The target is a HIT domain-containing protein, a member of the histidine triad family of nucleotide-binding proteins.

Target sequence: MEDCIFCKIIAGEIPSTKVYEDDDVVAFLDITQTTKGHTLVVPKKHYRNILAMTGEESAELFSKVPQIASKLVDKLHAKGMNILQNNEEIAGQTVFHTHIHLIPRYDENDGFIAKFTAHDYDLAEIAKQING

The starting binder is a helical minibinder of 79 residues: GLSEKEKAEERREFLKVLKNYLEQAKKKGKMEKFVEKMLKVVNELLKKDEVDDKAMEEIKKKHPKEYKILMLYYKQYLQ

Backbone model:
Amino acid sequence: MEDCIFCKIIAGEIPSTKVYEDDDVVAFLDITQTTKGHTLVVPKKHYRNILAMTGEESAELFSKVPQIASKLVDKLHAKGMNILQNNEEIAGQTVFHTHIHLIPRYDENDGFIAKFTAHDYDLAEIAKQING
Amino acid sequence: GLSEKEKAEERREFLKVLKNYLEQAKKKGKMEKFVEKMLKVVNELLKKDEVDDKAMEEIKKKHPKEYKILMLYYKQYLQ
Repeated sequence: MEDCIFCKIIAGEIPSTKVYEDDDVVAFLDITQTTKGHTLVVPKKHYRNILAMTGEESAELFSKVPQIASKLVDKLHAKGMNILQNNEEIAGQTVFHTHIHLIPRYDENDGFIAKFTAHDYDLAEIAKQING
Repeated sequence: GLSEKEKAEERREFLKVLKNYLEQAKKKGKMEKFVEKMLKVVNELLKKDEVDDKAMEEIKKKHPKEYKILMLYYKQYLQ
């Protein structure tokens, strides 16, 4: 059985600062606060990540996101929001229980940086490999 | 790749973040026994000159339950 901090938070064994809860989902503030109001939206069922979920299970989780995200933007006077969900260690996942990061944005120096680097891949070859 | 010194510094920064969070939880009065136990361990580690592997192993031996939870928090912090 996997030791999971989010399962312990859901069970009430570890404190959290909750901002939303229903029968299927809980949302609470991340302890790092990468930006002010950085929130985790977490299914109460334990899935490793989105790659271990069905379309229906994913839709249930993501159906809660717009309301929570909009409330954060409104109440915290954010100018925008990054939403990310990491799958596997190479993509930055360190807790293997599905969670969605809601990262309110205020300015370029608020604490979150997203960087994309261009590469010279053959797009037709990639598409063939995927669609093949 | 982090050096031993960089790893110890990362641990110290994590412990400062966790301490601040636990002290906020203490003010709310919820789960007081859990919070007090965790703060004791966090403060013990922060008193050390370096939070190196030796320091972590000492806490693991002295406070195995708290150490386990501490490492779960650390996983959350690292993302």

The site runs from the target's N-terminal helix (Ile5, Phe6, Lys8) and the following loop (Gly12 to Thr17) across Phe28 to Thr32, and on to Thr94 and His101. Binder helices 1 and 2 and their connecting loop meet the region around target Pro15, while helix 4 and the tail cover the rest. All structures and binding outcomes here are computed, not measured. Each design alters the parent, meaning the best binder so far.

## Design 1: L72F/L78Y

With L72F/L78Y, predicted binding suffers badly. In the parent, binder Leu72 lies against target Asp3, Ile5 and Lys8, while binder Leu78 grazes target Thr94. The variant cannot be placed reliably on the target, so contacts cannot show which new ring is at fault.

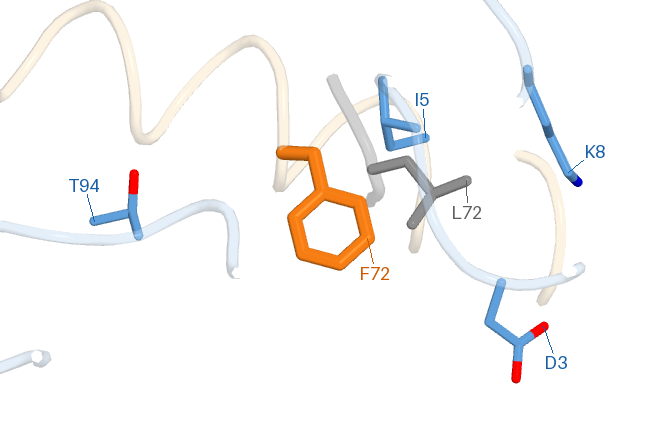
L72F beside target Asp3, Ile5 and Lys8, with the old side chain gray, the new one orange and target residues blue. Dashes in these pictures mark polar contacts in a single prediction; the discussion ignores those that don't recur across predictions.

## Design 2: Y73F

The binder bearing Y73F is predicted to perform like the parent. Either ring rests on target Ile5 and Ile14, suggesting the hydroxyl is dispensable. Binder Tyr21 loses its hydrogen bond to the target Ser16 backbone at no evident cost.

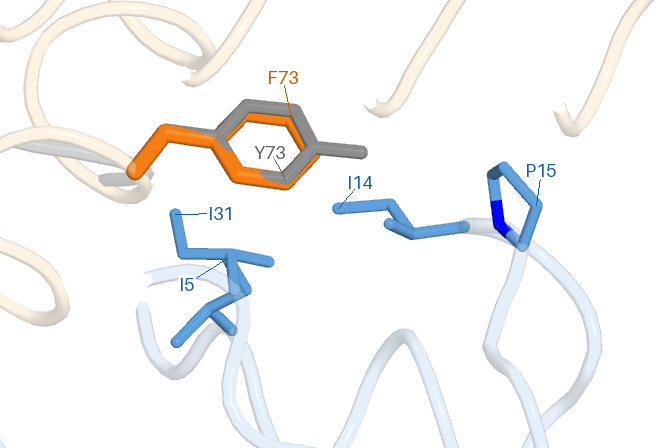
Y73F with target Ile5, Ile14, Pro15 and Ile31.

## Design 3: K28R/Q76R

When K28R/Q76R is introduced, modelled binding is greatly weakened. Binder Lys28 originally skims target Thr17, and binder Gln76 sits against target Phe6 and Ile31. A long, charged arginine may suit that hydrophobic patch poorly, but no dependable complex emerges to support the idea.

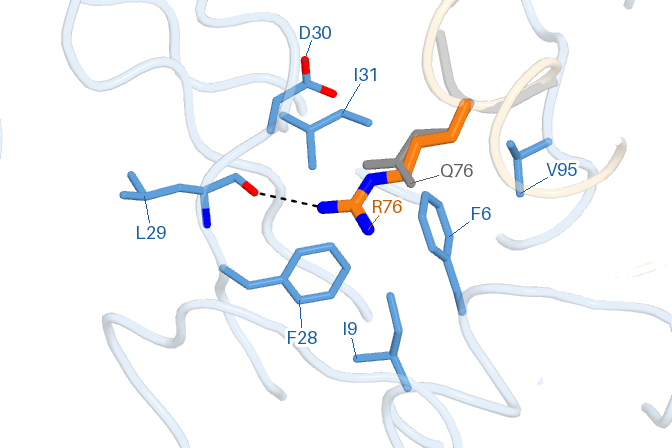
Q76R with target Phe6, Phe28 and Ile31.

## Design 4: F34Y/L78F

Carrying F34Y/L78F, the binder is expected to underperform the parent. Binder Tyr34 keeps the old ring's contacts with target Ile14 and Pro15, and binder Phe78 only brushes target Gly92 and Thr94. The contacts do not explain the loss.

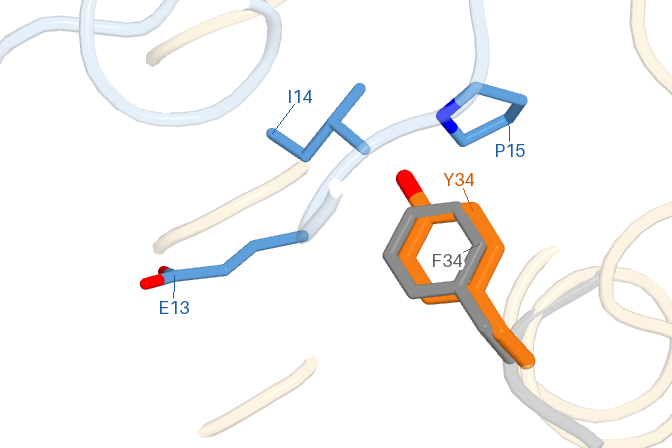
F34Y with target Glu13, Ile14 and Pro15.

## Design 5: Y21E/L78F

The short prediction for Y21E/L78F: likely no change in binding. Binder Glu21 still touches target Ile31 but gives up tyrosine's packing on target Pro15 and its backbone hydrogen bonds there and at Ser16. New packing by binder Val17, Ala25 and Gln76 may compensate, while Phe78 stays peripheral.

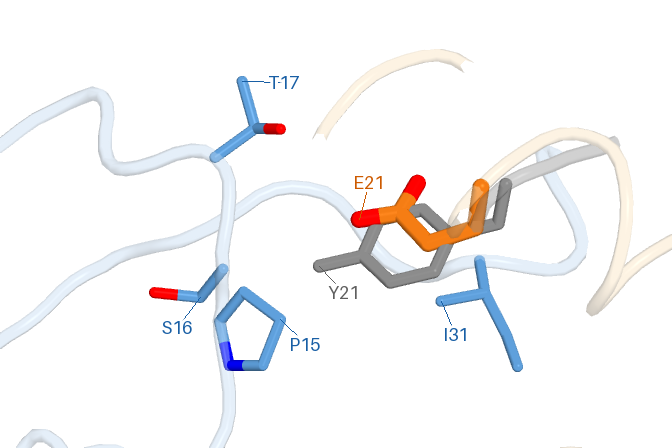
Y21E with target Pro15, Ser16 and Ile31.

## Design 6: I69L/Y77K

I69L/Y77K appears detrimental to predicted binding. Binder Leu69 engages target Lys8 and Ile14 more closely than isoleucine, but binder Lys77 hardly reaches target Thr32, where the tyrosine rested. Losing that ring may outweigh the added packing.

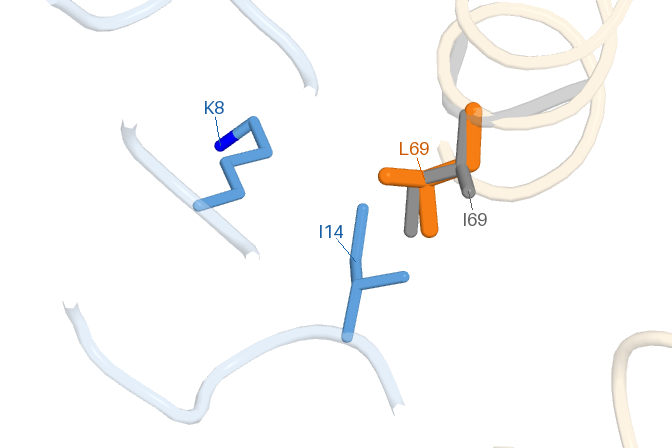
I69L with target Lys8 and Ile14.

## Design 7: L78Q

With L78Q, computed binding is essentially unaffected. Leucine and glutamine both make only glancing contact with target Thr94, which probably explains why a polar side chain is tolerated. The starting binder remains the parent.

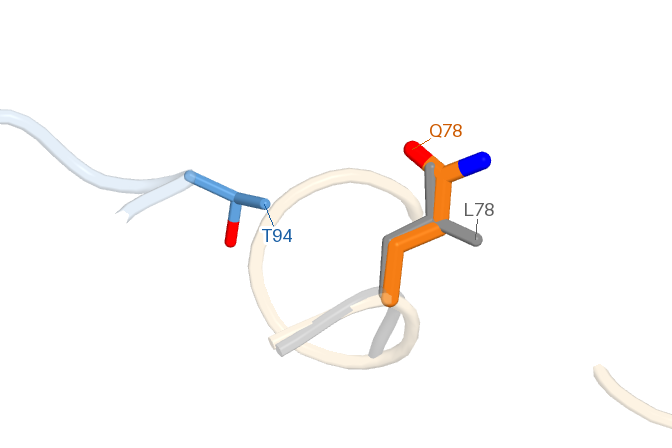
L78Q with target Thr94.

## Design 8: F34Y/Q79N

The binder bearing F34Y/Q79N is predicted to underperform the parent. In the binder's tail, the shorter Asn79 trades a hydrogen bond to target His99 for bonds to target Asp30 and Thr94. Binder Tyr34 packs as before, but its presence in another losing pair hints that a hydroxyl is unwelcome near target Ile14 and Pro15.

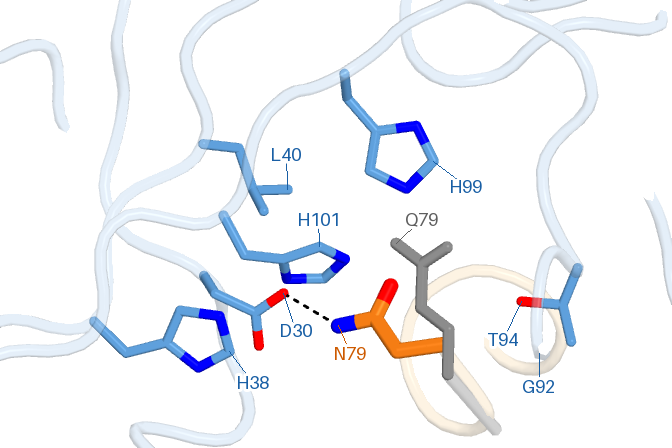
Q79N with target Asp30, Thr94, His99 and His101.

## Design 9: M31I/F34V

When M31I/F34V is introduced, modelled binding is weakened. Binder Met31 and Phe34 both cover target Ile14 and Pro15 in the parent. Isoleucine shifts to target Gly12 and Pro15, and the small valine merely grazes target Glu13, so reduced cover of target Ile14 is a plausible cause.

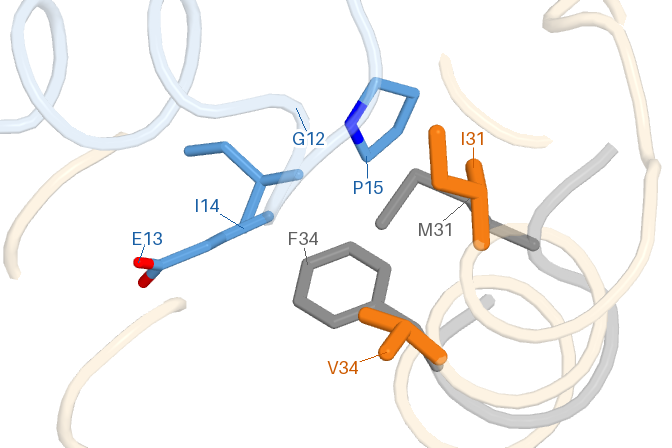
M31I/F34V with target Gly12 to Pro15.

## Design 10: M31R/Q76N

Carrying M31R/Q76N, the binder is expected to bind less well than the parent. Binder Arg31 replaces methionine's packing with hydrogen bonds to the target Gly12 and Glu13 backbone, and binder Asn76 leaves target Ile31 for Ile5. Binder Tyr77 also slips off target Thr32, and either change could be responsible.

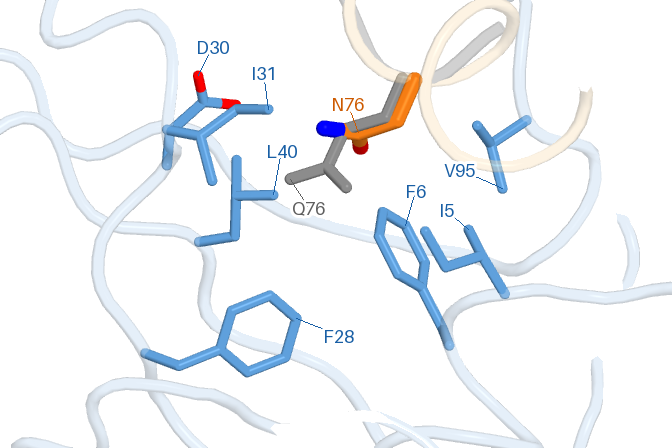
Q76N with target Ile5, Phe6 and Ile31.

## Design 11: Y21F/K30Q

The short prediction for Y21F/K30Q: likely better binding. Binder Phe21 keeps a ring on target Pro15 and Ile31 but loses tyrosine's hydrogen bonds. Binder Gln30, replacing a lysine with no lasting contact, settles on target Pro15 and bonds to the target Ser16 backbone. The amide seems to take over the hydroxyl's role, and both changes carry forward.

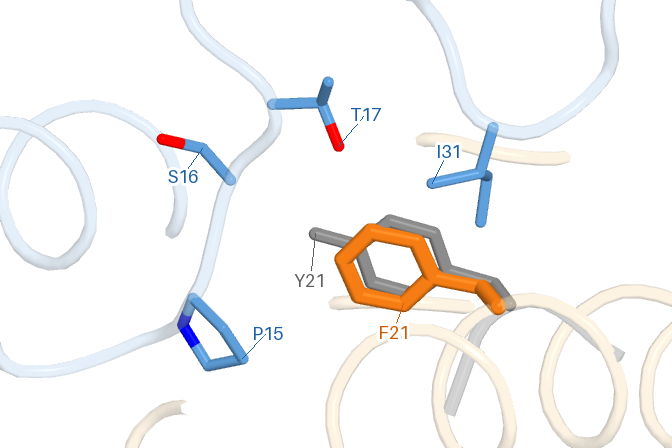
Y21F with target Pro15, Ser16 and Ile31.

## Design 12: Q76M

Q76M appears beneficial to predicted binding. In this parent, binder Gln76 packs only against target Phe6, whereas methionine also reaches target Ile5 and Phe28. A flexible, nonpolar side chain probably suits this hydrophobic pocket better than an amide. The change joins the parent.

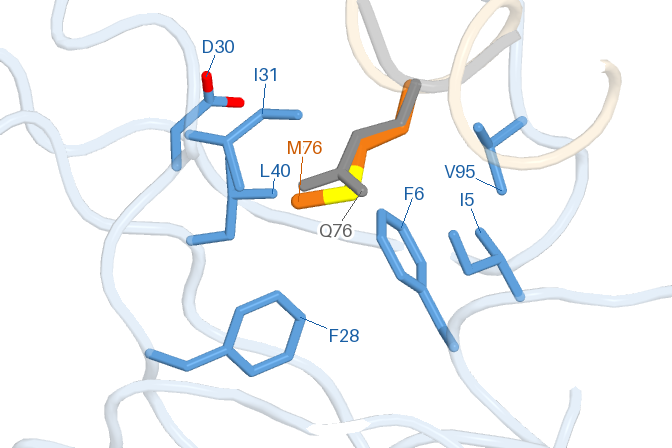
Q76M with target Ile5, Phe6 and Phe28.

## Design 13: M31N/Y73F

With M31N/Y73F, computed binding improves. Binder Asn31 gives up packing on target Glu13 and Ile14, stays on Pro15 and hydrogen-bonds to the Gly12 backbone. Binder Phe73 keeps tyrosine's contacts. Y73F alone is neutral in an earlier parent, which points tentatively to the asparagine. Both changes are kept.

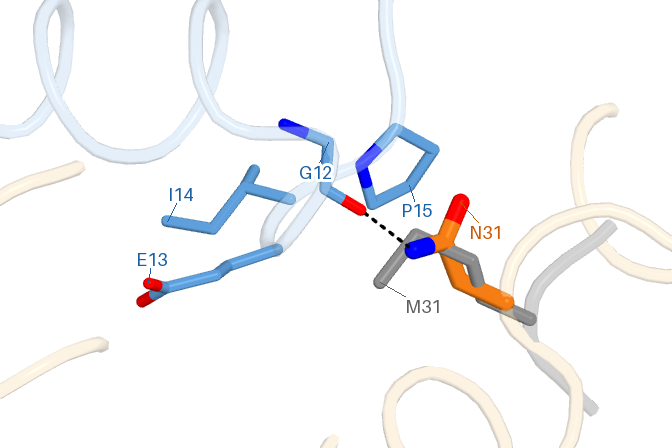
M31N with target Gly12 to Pro15.

## Design 14: F34W/V35E

The binder bearing F34W/V35E is predicted to fall far below the parent. Binder Trp34 still covers target Ile14 and Pro15, and binder Glu35, like valine, scarcely meets that proline. However, binder Asn31 loses its bond to target Gly12, and both it and binder Gln30 come off the proline. Added bulk or charge may displace the binder's loop.

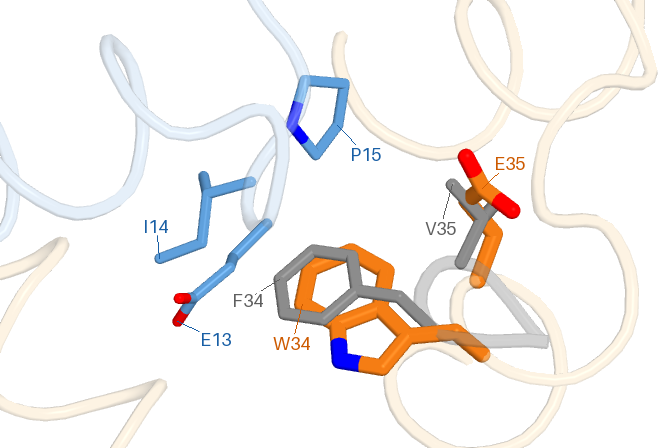
F34W/V35E with target Glu13, Ile14 and Pro15.

## Design 15: L72K/Y77H

When L72K/Y77H is introduced, modelled binding is weakened. Binder Lys72 gains a hydrogen bond to the target Asp3 backbone but loses leucine's packing on target Lys8, perhaps through charge repulsion. Binder His77 sits closer against target Thr32 than this parent's tyrosine, though its effect cannot be separated.

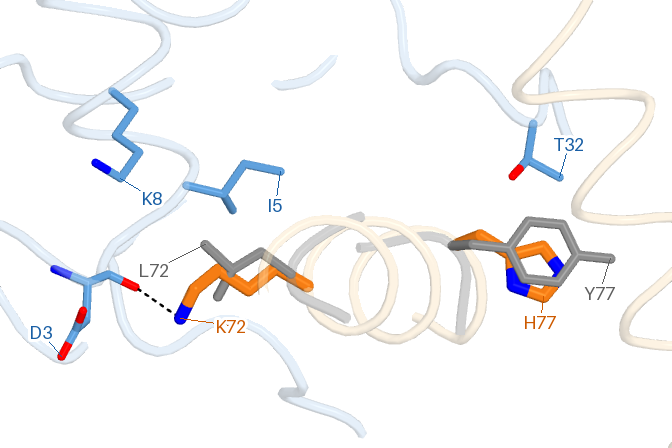
L72K/Y77H with target Asp3, Ile5, Lys8 and Thr32.

## Design 16: F34L/M76Y

Carrying F34L/M76Y, the binder is expected to outperform the parent. Binder Met76 packs only against target Phe6 in this parent. Tyrosine spans target Ile5, Phe6, Asp30, Ile31 and Leu40, and hydrogen-bonds to the target backbone at Leu29 and Ile31. A ring with a polar tip seems to satisfy both the pocket's nonpolar walls and its backbone groups. Binder Leu34 keeps target Ile14 but releases Pro15, and both changes carry forward.

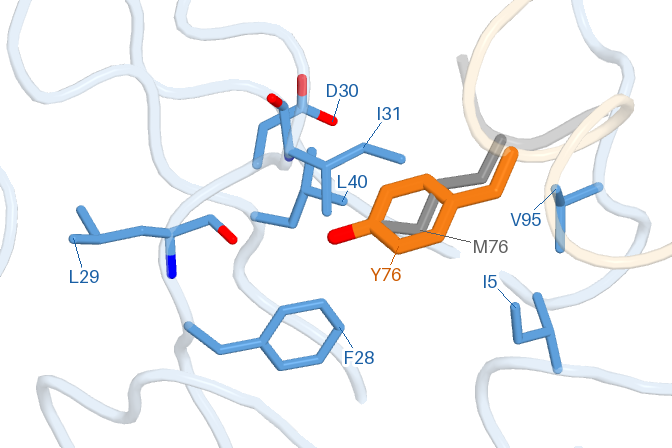
M76Y with target Ile5, Leu29, Asp30, Ile31 and Leu40.

## Design 17: N31D/F73Y

The short prediction for N31D/F73Y: likely much worse binding. Binder Asp31 stays on target Pro15 but loses asparagine's bonds to the target Gly12 and Glu13 backbone. A carboxylate cannot donate hydrogen bonds to carbonyls, making it the likelier cause, since binder Tyr73 packs as phenylalanine does.

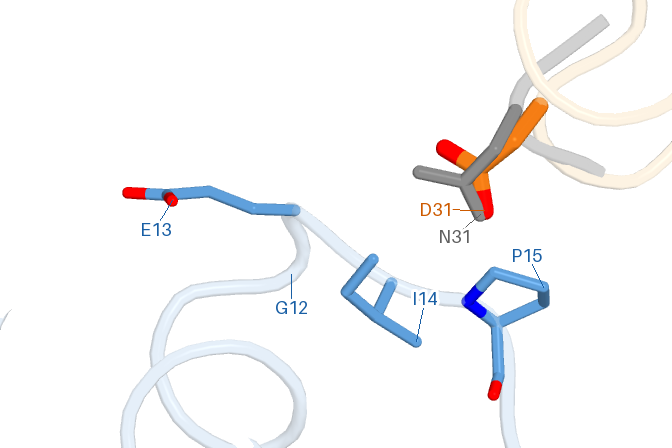
N31D with target Gly12 to Pro15.

## Design 18: K28N/L34F

K28N/L34F appears inconsequential for predicted binding. Binder Asn28 loses lysine's hydrogen bond to target Thr17, while binder Phe34 regains target Pro15. These effects may both be small or may cancel, and the parent stands.

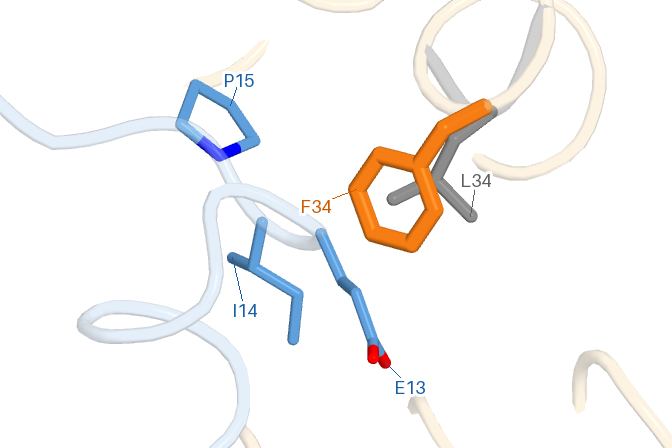
L34F with target Glu13, Ile14 and Pro15.

## Design 19: V17A/L72R

With V17A/L72R, computed binding suffers severely. Binder Arg72 forms a salt bridge with target Asp3, but binder Lys68 loses its own, and the arginine puts positive charge near target Lys8, where leucine packed. Binder Ala17 loses only a faint contact with target Ile31, so the arginine is the stronger suspect.

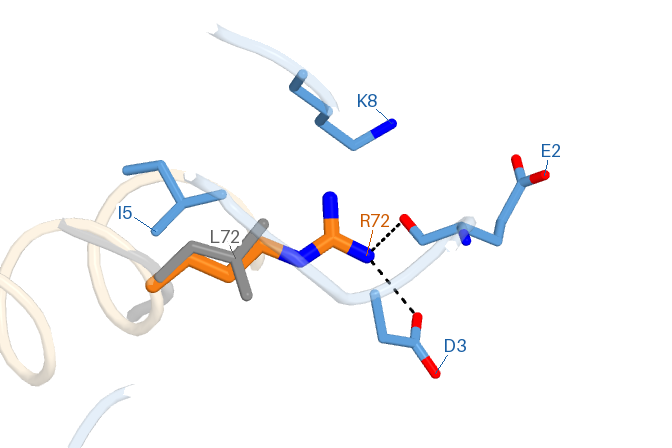
L72R with target Glu2, Asp3, Ile5 and Lys8.

## The final binder

Design 16 is the best overall. It carries Y21F/K30Q/M31N/F34L/Y73F/Q76Y relative to the start and is predicted to bind far better, with a confidently modelled interface.

Final sequence: GLSEKEKAEERREFLKVLKNFLEQAKKKGQNEKLVEKMLKVVNELLKKDEVDDKAMEEIKKKHPKEYKILMLFYKYYLQ

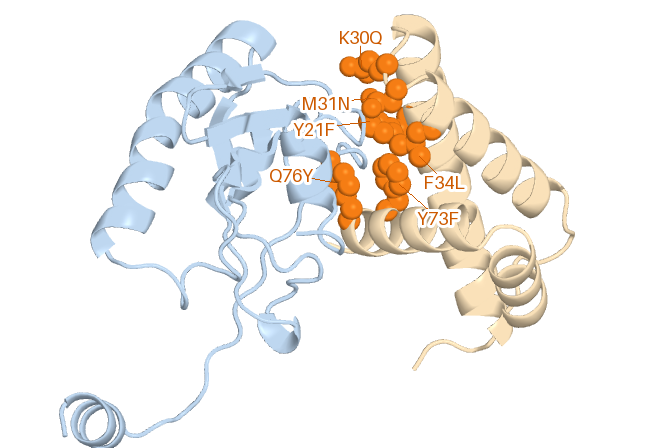
The final complex, with the target pale blue, the binder pale orange and side chains that differ from the start as orange spheres.

## What the target wants

The predictions favor filling the pocket around target Phe6 and Ile31 from binder position 76. Methionine improves on glutamine there, and the best design uses tyrosine, which adds backbone hydrogen bonds. Along target Gly12 to Ser16, they favor neutral amides at binder positions 30 and 31, supported by nonpolar packing from binder Phe21, leucine or phenylalanine at 34, and a ring at 73.

The best design also retains binder Leu72 against target Ile5 and Lys8, binder Lys68 paired with target Asp3, and binder Tyr77 on target Thr32. Binder Lys75 and Gln79 hold target Thr94 through their backbones, while binder position 78 appears peripheral.

The warnings come from paired changes and are less certain. On the binder, the predictions argue against positive charge or phenylalanine at 72, arginine at 76, aspartate at 31, and valine, tyrosine or tryptophan at 34.